Mutating a minibinder against a ribonuclease P protein

The target is the ribonuclease P protein component from unclassified Acidimicrobiia.

Target sequence: MHETYFPTKQPSPLQEAWFSPSHEYPRRPCDSESSPGKGSPPAFRLIGRIRHRDIFSRLSKEGTYVRAHGLWCSLLLDSSLENAHIGYAIGRQVGGAVERNRIKRQLRALFSSRSGQLQPGWYLIGVTPKASGSTWDQLGALVDRLIGQIEAKINHSTP

Starting binder sequence: MSSDKEQVDLLIDIRLDYMMMDAEDDDPEKQAKNYKKYEKSHIPKIIKVLGVSEDVAKLIIEKLDSMGDSFEFDHDKMVKKFKKLIKKYEKKAQ

Here is the predicted structure of the unmutated complex.
């Protein structure tokens, strides 16, 4: 069962037609924006979620740990999964509920657009107060650095 | 008298409750309700297992709720920090 998310190749999904932050993009109604010829819903969610307590417990006890200033990750690779499954730990010290939920939404978008860089497995992503108030661009940089650290750790940890 | 292992396991369980709550909901109202619900459940457990006063249990909850840099995720470091936290408040309660 595929999850409901739009295809990964939207032209600048957060910088484009909705906000028009570049404003160079044409805003014409394109007949293919919803789905290119297939008409299917965005069932191609490349990122699952972690919903089971035993997985959180395993990550806490057995996960491979990496960090990148303001973000950390504990992960367990699992080739039986179709994709990465991500959970987010954002405690109240990071900010109020509105700020925490903003960061979580932006992290979901950032990891979704980078899903091809994550091997199948369980990933718990944590946010520390150092990331409080981060902009989209700052969070993107942190995510890219964290993914690089994950990749480096996997390559060095494989016997 | 609960063992060091039982005390640390309780604090890990409480931390897991917070992590799961953060992962499950984006609704600020539900989040606020859940924090209160967990605090009501956690305080009696902390008193019973750690043998501390209610005031000390509330301080421990406050520390566990703060997920800052000093609480960087690493299981062995977390266990060491929890043992230190327990000893700090046991010494204060004695």
């Amino acid at each position: 069962m595929h999850e409901t998310y739009f295809p990964t190749k939207q032209p600048s999904p957060l910088q484009e037609a909705w906000f028009s932050p570049s404003h160079e993009y044409p805003r014409r109604p394109c007949d293919s924006e919803s789905s290119p010829g297939k008409g299917s819903p965005p069932a191609f969610r490349l990122i699952g979620r972690i919903r089971h307590r035993d997985i959180f417990s395993r990550l806490s006890k057995e996960g491979t740990y990496v960090r990148a200033h303001g973000l950390w990750c504990s992960l367990l690779l699992d080739s039986s999964l179709e994709n990465a499954h991500i959970g987010y730990a954002i405690g109240r010290q990071v900010g109020g509920a509105v700020e925490r939920n903003r960061i979580k939404r932006q992290l979901r978008a950032l990891f979704s657009s980078r899903s091809g860089q994550l091997q199948p497995g369980w990933y718990l992503i944590g946010v520390t107060p150092k990331a409080s108030g981060s902009t989209w661009d700052q969070l993107g940089a942190l995510v890219d650095r964290l993914i690089g650290q994950i990749e480096a750790k996997i390559n060095h940890s494989t016997p | 008298m609960s063992s060091d292992k039982e005390q640390v396991d309780l604090l890990i369980d409480i931390r897991l409750d917070y992590m799961m709550m953060d992962a499950e909901d984006d609704d600020p109202e539900k989040q606020a309700k859940n924090y209160k619900k967990y605090e009501k459940s956690h305080i009696p457990k902390i008193i019973k297992v750690l043998g501390v006063s209610e005031d000390v249990a509330k301080l421990i909850i406050e520390k566990l709720d703060s997920m800052g840099d000093s609480f960087e995720f690493d299981h062995d470091k977390m266990v060491k920090k929890f043992k230190k936290l327990i000893k700090k408040y046991e010494k204060k309660a004695q």

Every structure and effect described here is a computational prediction, and none has been confirmed by experiment.

Round 1 makes F73A, removing a binder loop ring that rests against the target's L59, S60, Y65, W72 and S74. The likely effect is that binding gets neither stronger nor weaker. Alanine only grazes this patch, which suggests that the ring contributes less than its many neighbours imply. The starting design remains the parent sequence.

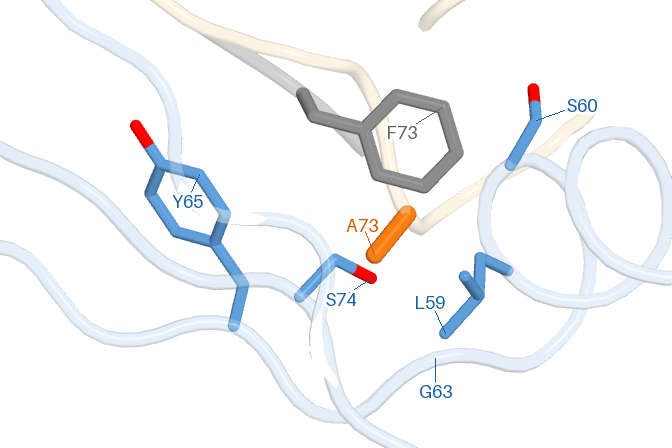
F73A beside target L59, S60, Y65 and S74, with the old side chain gray, the new one orange and target residues blue. Throughout, dashed lines are the polar contacts of just the one model drawn; the discussion ignores those that don't recur across predictions.

Round 2 tries M20K/L50F. In the binder's first helix, M20 lies against target R53 and F56, while L50 in the second helix has no lasting target contact. Predicted binding worsens sharply. The variant cannot be placed on the target with confidence. A lysine charge beside an arginine and an aromatic ring is a plausible cause, although F50 could also disturb the binder's fold.

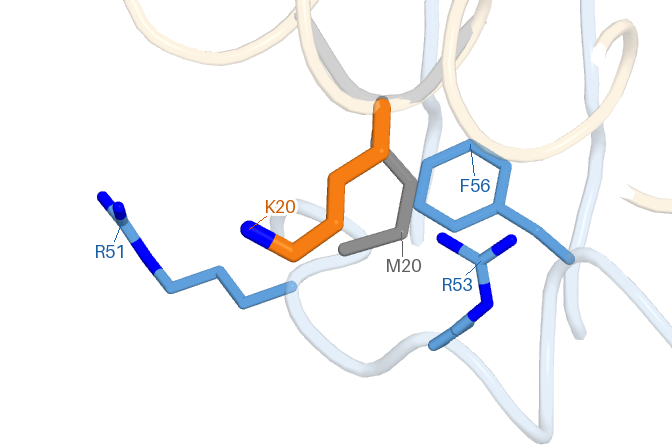
M20K overlaid on the parent's pose, with target R51, R53 and F56.

Round 3 tests H75F in the fourth helix, where histidine hydrogen-bonds to the backbone of target S60 and leans on K61. The prediction: no change in binding. Phenylalanine keeps the K61 contact without the hydrogen bond, so that bond appears dispensable here. The mutation is not kept.

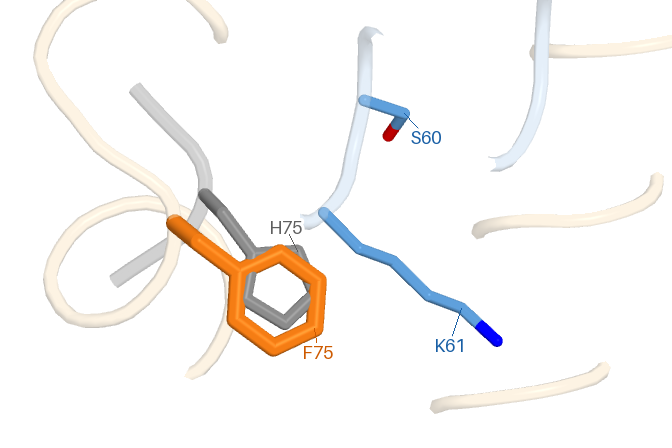
H75F with target S60 and K61.

Round 4 introduces E24N/D25E in the loop after the first helix. E24 brushes target R49, and the backbone of D25 hydrogen-bonds to target K104. For binding to the target, the pair is predicted to be beneficial. N24 lightly touches target I50 and R51, and E25 keeps the backbone bond. Farther away, binder F71 settles against target S60 and W72, while binder H75 leaves target K61. The local contacts do not explain the gain. Both mutations enter the parent sequence.

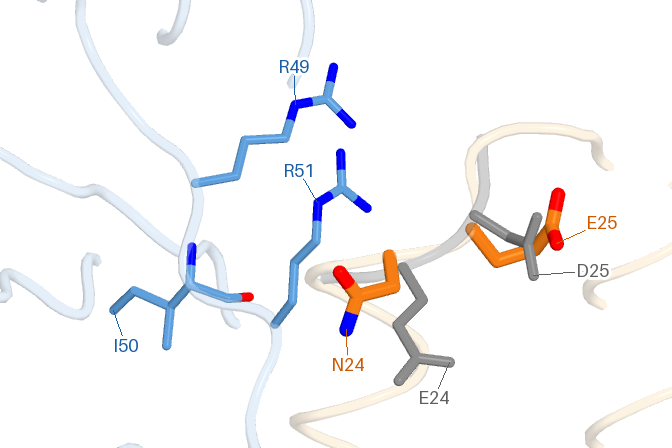
E24N/D25E with target R49, I50 and R51.

Round 5 makes M20L/N24F, changing the methionine on target R53 and F56 and the asparagine near target I50 and R51. With these mutations, the complex is expected to form less readily. L20 keeps the same partners and F24 lies against R51, but binder F71 loses target S60. Branched leucine may fit less well than flexible methionine, or the loop may accommodate a ring poorly.

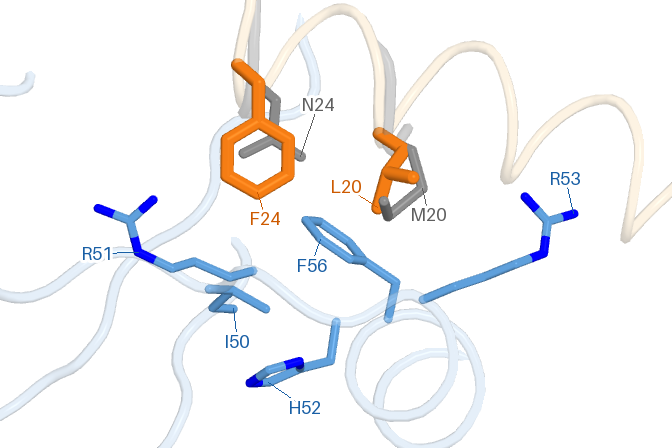
M20L/N24F with target I50, R51, H52, R53 and F56.

Round 6 tries L16Q/M20W. Both original residues contact target R53 and F56, and L16 also reaches S57. The likely effect is that binding gets much weaker. Q16 hydrogen-bonds to target S60, and W20 spreads over target F19, R51, H52, R53 and F56. The binder shifts, breaking the bonds from its D13 to target R53 and from its D22 to target I90. Extra bulk at position 20 and lost hydrophobicity at 16 could each unseat the helix.

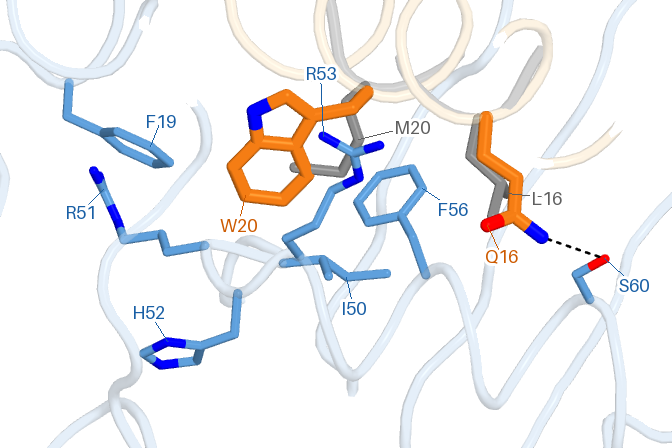
L16Q/M20W with target F19, R51, H52, R53, F56 and S60.

Round 7 tests D65A/F73S. In the third helix, D65 holds target R92 through a salt bridge, packing and a hydrogen bond to its backbone, while F73 covers target L59, S60, Y65 and S74. Modelled binding worsens. A65 scarcely reaches R92, and S73 retains only Y65. Since removing the ring was tolerated in round 1, losing the aspartate is the likelier cause, though it is not tested alone.

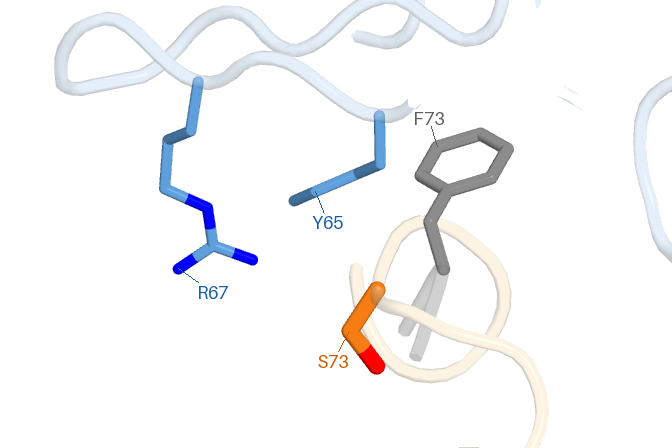
F73S with target Y65 and R67.

Round 8 makes A23T at the end of the first helix, where alanine touches target F56. The prediction: a better binder. Threonine keeps F56, adds target G87 and hydrogen-bonds to the backbone of target Y88, while its own backbone bonds to target R108. Binder N24 also gains a bond to the backbone of target I50. Threonine probably suits this spot by offering both a methyl group for packing and a hydroxyl for the target's strand backbone. A23T joins the parent sequence.

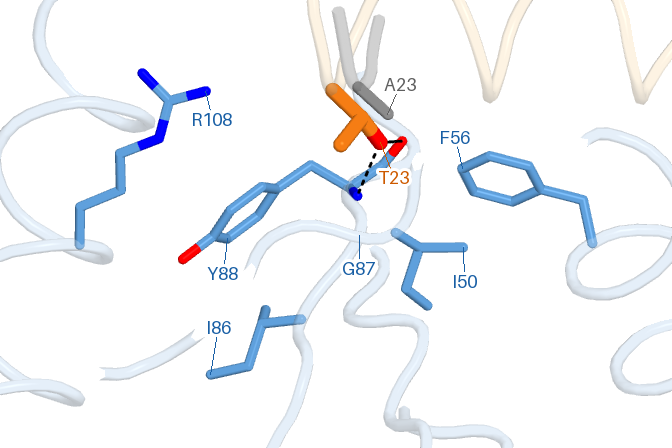
A23T with target I50, F56, G87, Y88 and R108.

Round 9 introduces D69E/E72H in the loop after the third helix. D69 forms a salt bridge with target K130, and E72 forms one with target R67 while resting on Y65. For binding to the target, the pair is computed to be harmful. E69 switches to target R67 and T128, H72 keeps only Y65, and the binder moves. Removing an acid from a loop facing basic residues may account for the loss.

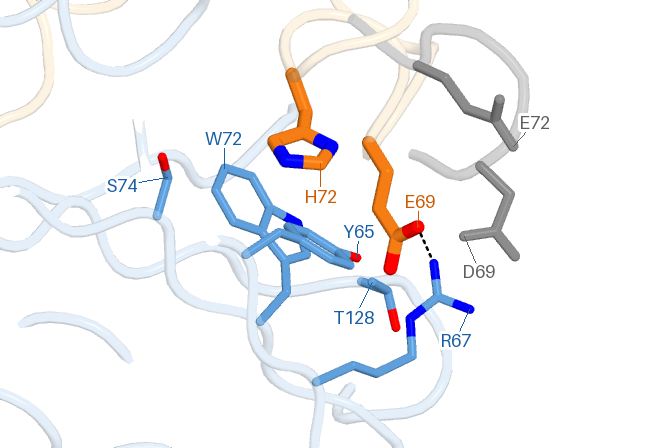
D69E/E72H with target Y65, R67, W72 and T128.

Round 10 tries E72H/M78G, again changing the partner of target Y65 and R67, along with a fourth-helix methionine that has no consistent target contact. The complex is predicted to form less readily. Neither new residue engages the target steadily. The missing salt bridge is a suspect once more, but glycine may also loosen the helix.

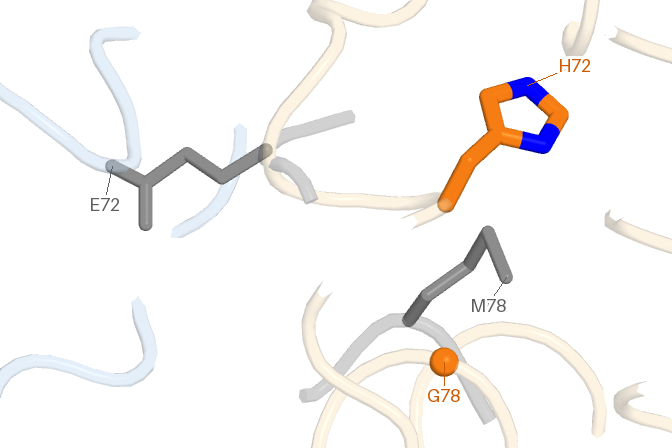
E72H/M78G, with no target residue near enough to be drawn.

Round 11 tests Y18F/D22N in the first helix. Y18 skims target R92, while D22 contacts target A89 and I90, bonding to the I90 backbone and, through its own backbone, to target K104. The likely effect is that binding gets weaker. F18 meets target A89, I90 and G91, and N22 preserves both hydrogen bonds, but binder M67 loses target W72 and A89. The lost negative charge near K104 or the lost tyrosine hydroxyl could be responsible.

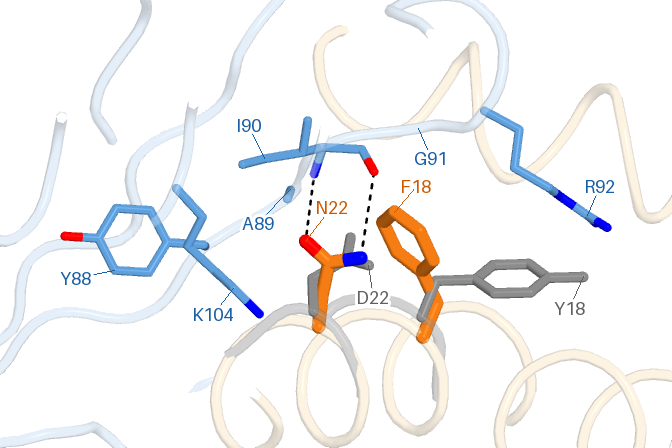
Y18F/D22N with target Y88, A89, I90, G91, R92 and K104.

Round 12 makes Y35D/F73L. In the second helix, Y35 lies against target R92, while F73 touches target S60, Y65, W72 and S74. Predicted binding worsens. D35 still contacts R92 and adds a salt bridge to target R100, whereas L73 only grazes S60. The new charge pair apparently cannot make up for losing both aromatic rings.

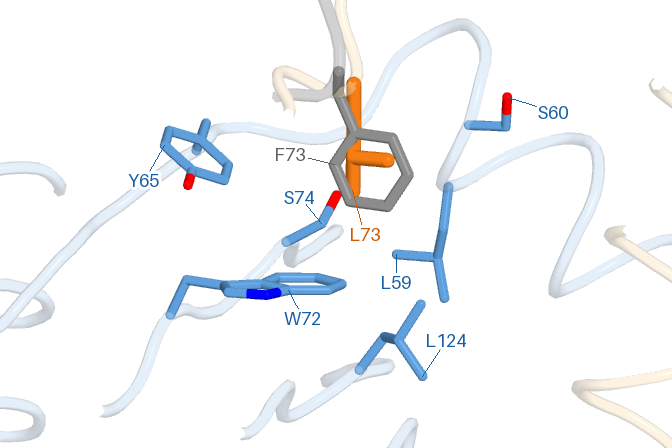
F73L with target L59, S60, Y65, W72, S74 and L124.

Round 13 tries Y35W alone, enlarging the ring that meets target R92. The prediction: a worse binder. Tryptophan reaches target G91 as well as R92, but the binder is displaced and its D22 loses target A89 and I90. The larger ring may gain local contact at the expense of the overall fit.

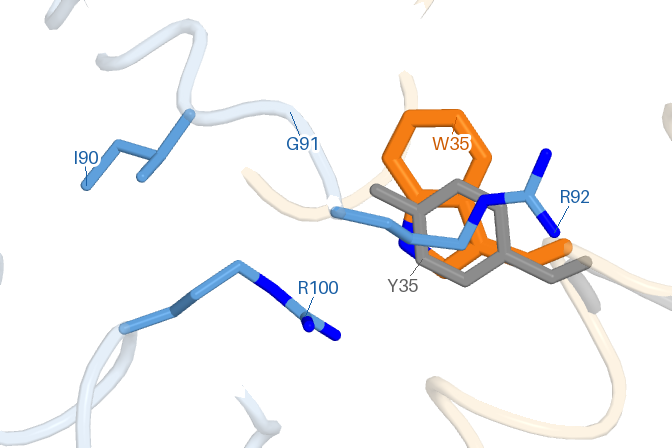
Y35W with target I90, G91, R92 and R100.

Round 14 introduces M19R/F73L. In the first helix, M19 rests on target F56 and L124, and F73 sits on the patch around target Y65. For binding to the target, the pair is predicted to be inconsequential. In a shifted pose, R19 contacts target F56 and A89, perhaps through its hydrocarbon stem, and L73 contacts target Y65 and W72. Binder D22 loses its bond to target I90 here too, so that loss need not be costly. The parent sequence is unchanged.

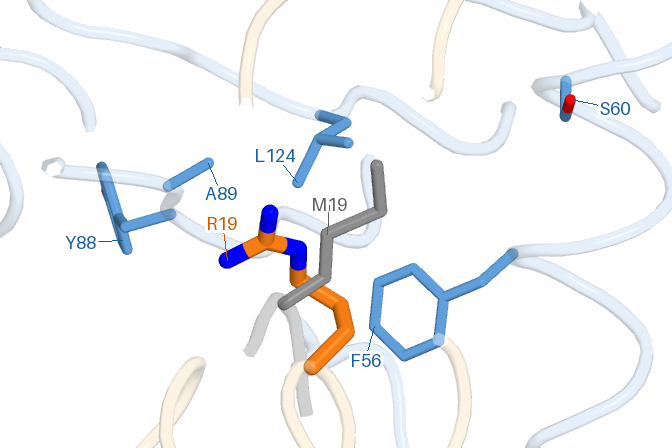
M19R with target F56, S60, Y88, A89 and L124.

Round 15 tests M19L/G68Y, replacing the same methionine on target F56 and L124 and a loop glycine with no stable target contact. The complex is expected to form more readily. L19 sits against target F56 and A89, while Y68 covers target A89 and G91 and bonds through its backbone to target W72. As the binder repositions, its Y18 bonds to the backbone of target I90 and its D22 forms a salt bridge with target K104. The two new side chains may cover the target's strand surface more fully, though their contributions cannot be separated. Both enter the parent sequence.

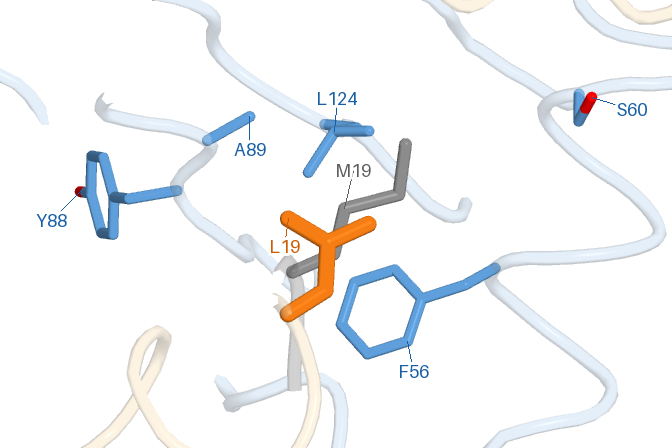
M19L with target F56, S60, Y88, A89 and L124.

Round 16 makes E25A/D69N. The backbone of E25 bonds to target K104, and D69 just reaches target T128. The likely effect is that binding gets weaker. A25 keeps its bond, and N69 hydrogen-bonds to target Q93 and touches P129. However, backbone bonds disappear from binder D65 to target R92 and from binder F73 and H75 to target S60. Removing two acids may also reduce attraction to this basic surface.

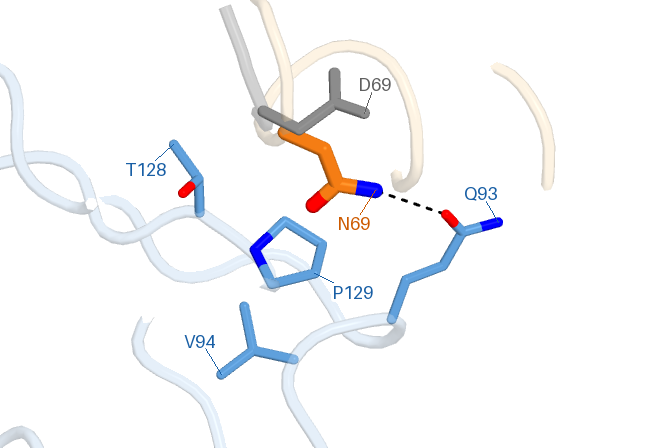
D69N with target Q93, V94, T128 and P129.

The best design overall carries M19L/A23T/E24N/D25E/G68Y. It has a confidently modelled interface and is predicted to bind far better than the starting design.

Final binder sequence: MSSDKEQVDLLIDIRLDYLMMDTNEDDPEKQAKNYKKYEKSHIPKIIKVLGVSEDVAKLIIEKLDSMYDSFEFDHDKMVKKFKKLIKKYEKKAQ

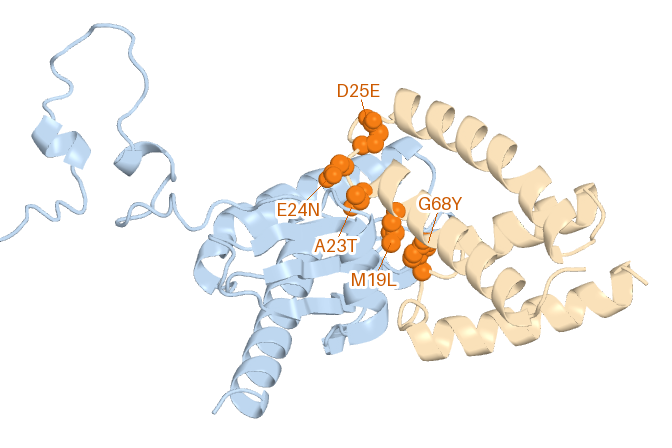
The final complex, with the target pale blue, the binder pale orange and side chains that differ from the start as orange spheres.

The predictions favor a binder whose first helix lays nonpolar L16, L19 and M20 around target F56, with D13 and D17 pairing with target R53. At binder position 23 they favor threonine, which reaches the backbone of target Y88 and is the only gain traced to a single mutation. Binder tyrosines at 18, 35 and 68 cover the target stretch from A89 to R92, and binder N24 bonds to the backbone of target I50, although N24/E25 and L19/Y68 are supported only as pairs.

They also favor keeping the binder's acids, with D22 and E25 near target K104, D26 at target R49 and R108, and D65 at target R92. Every variant that removes the charge at binder position 22, 25, 65, 69 or 72 fares worse, as does every replacement of M20, though always alongside a second mutation. Those changes are best avoided, along with tryptophan at 35. Binder positions 73 and 75 look more forgiving, and a new contact seems worthwhile only when the rest of the interface still fits.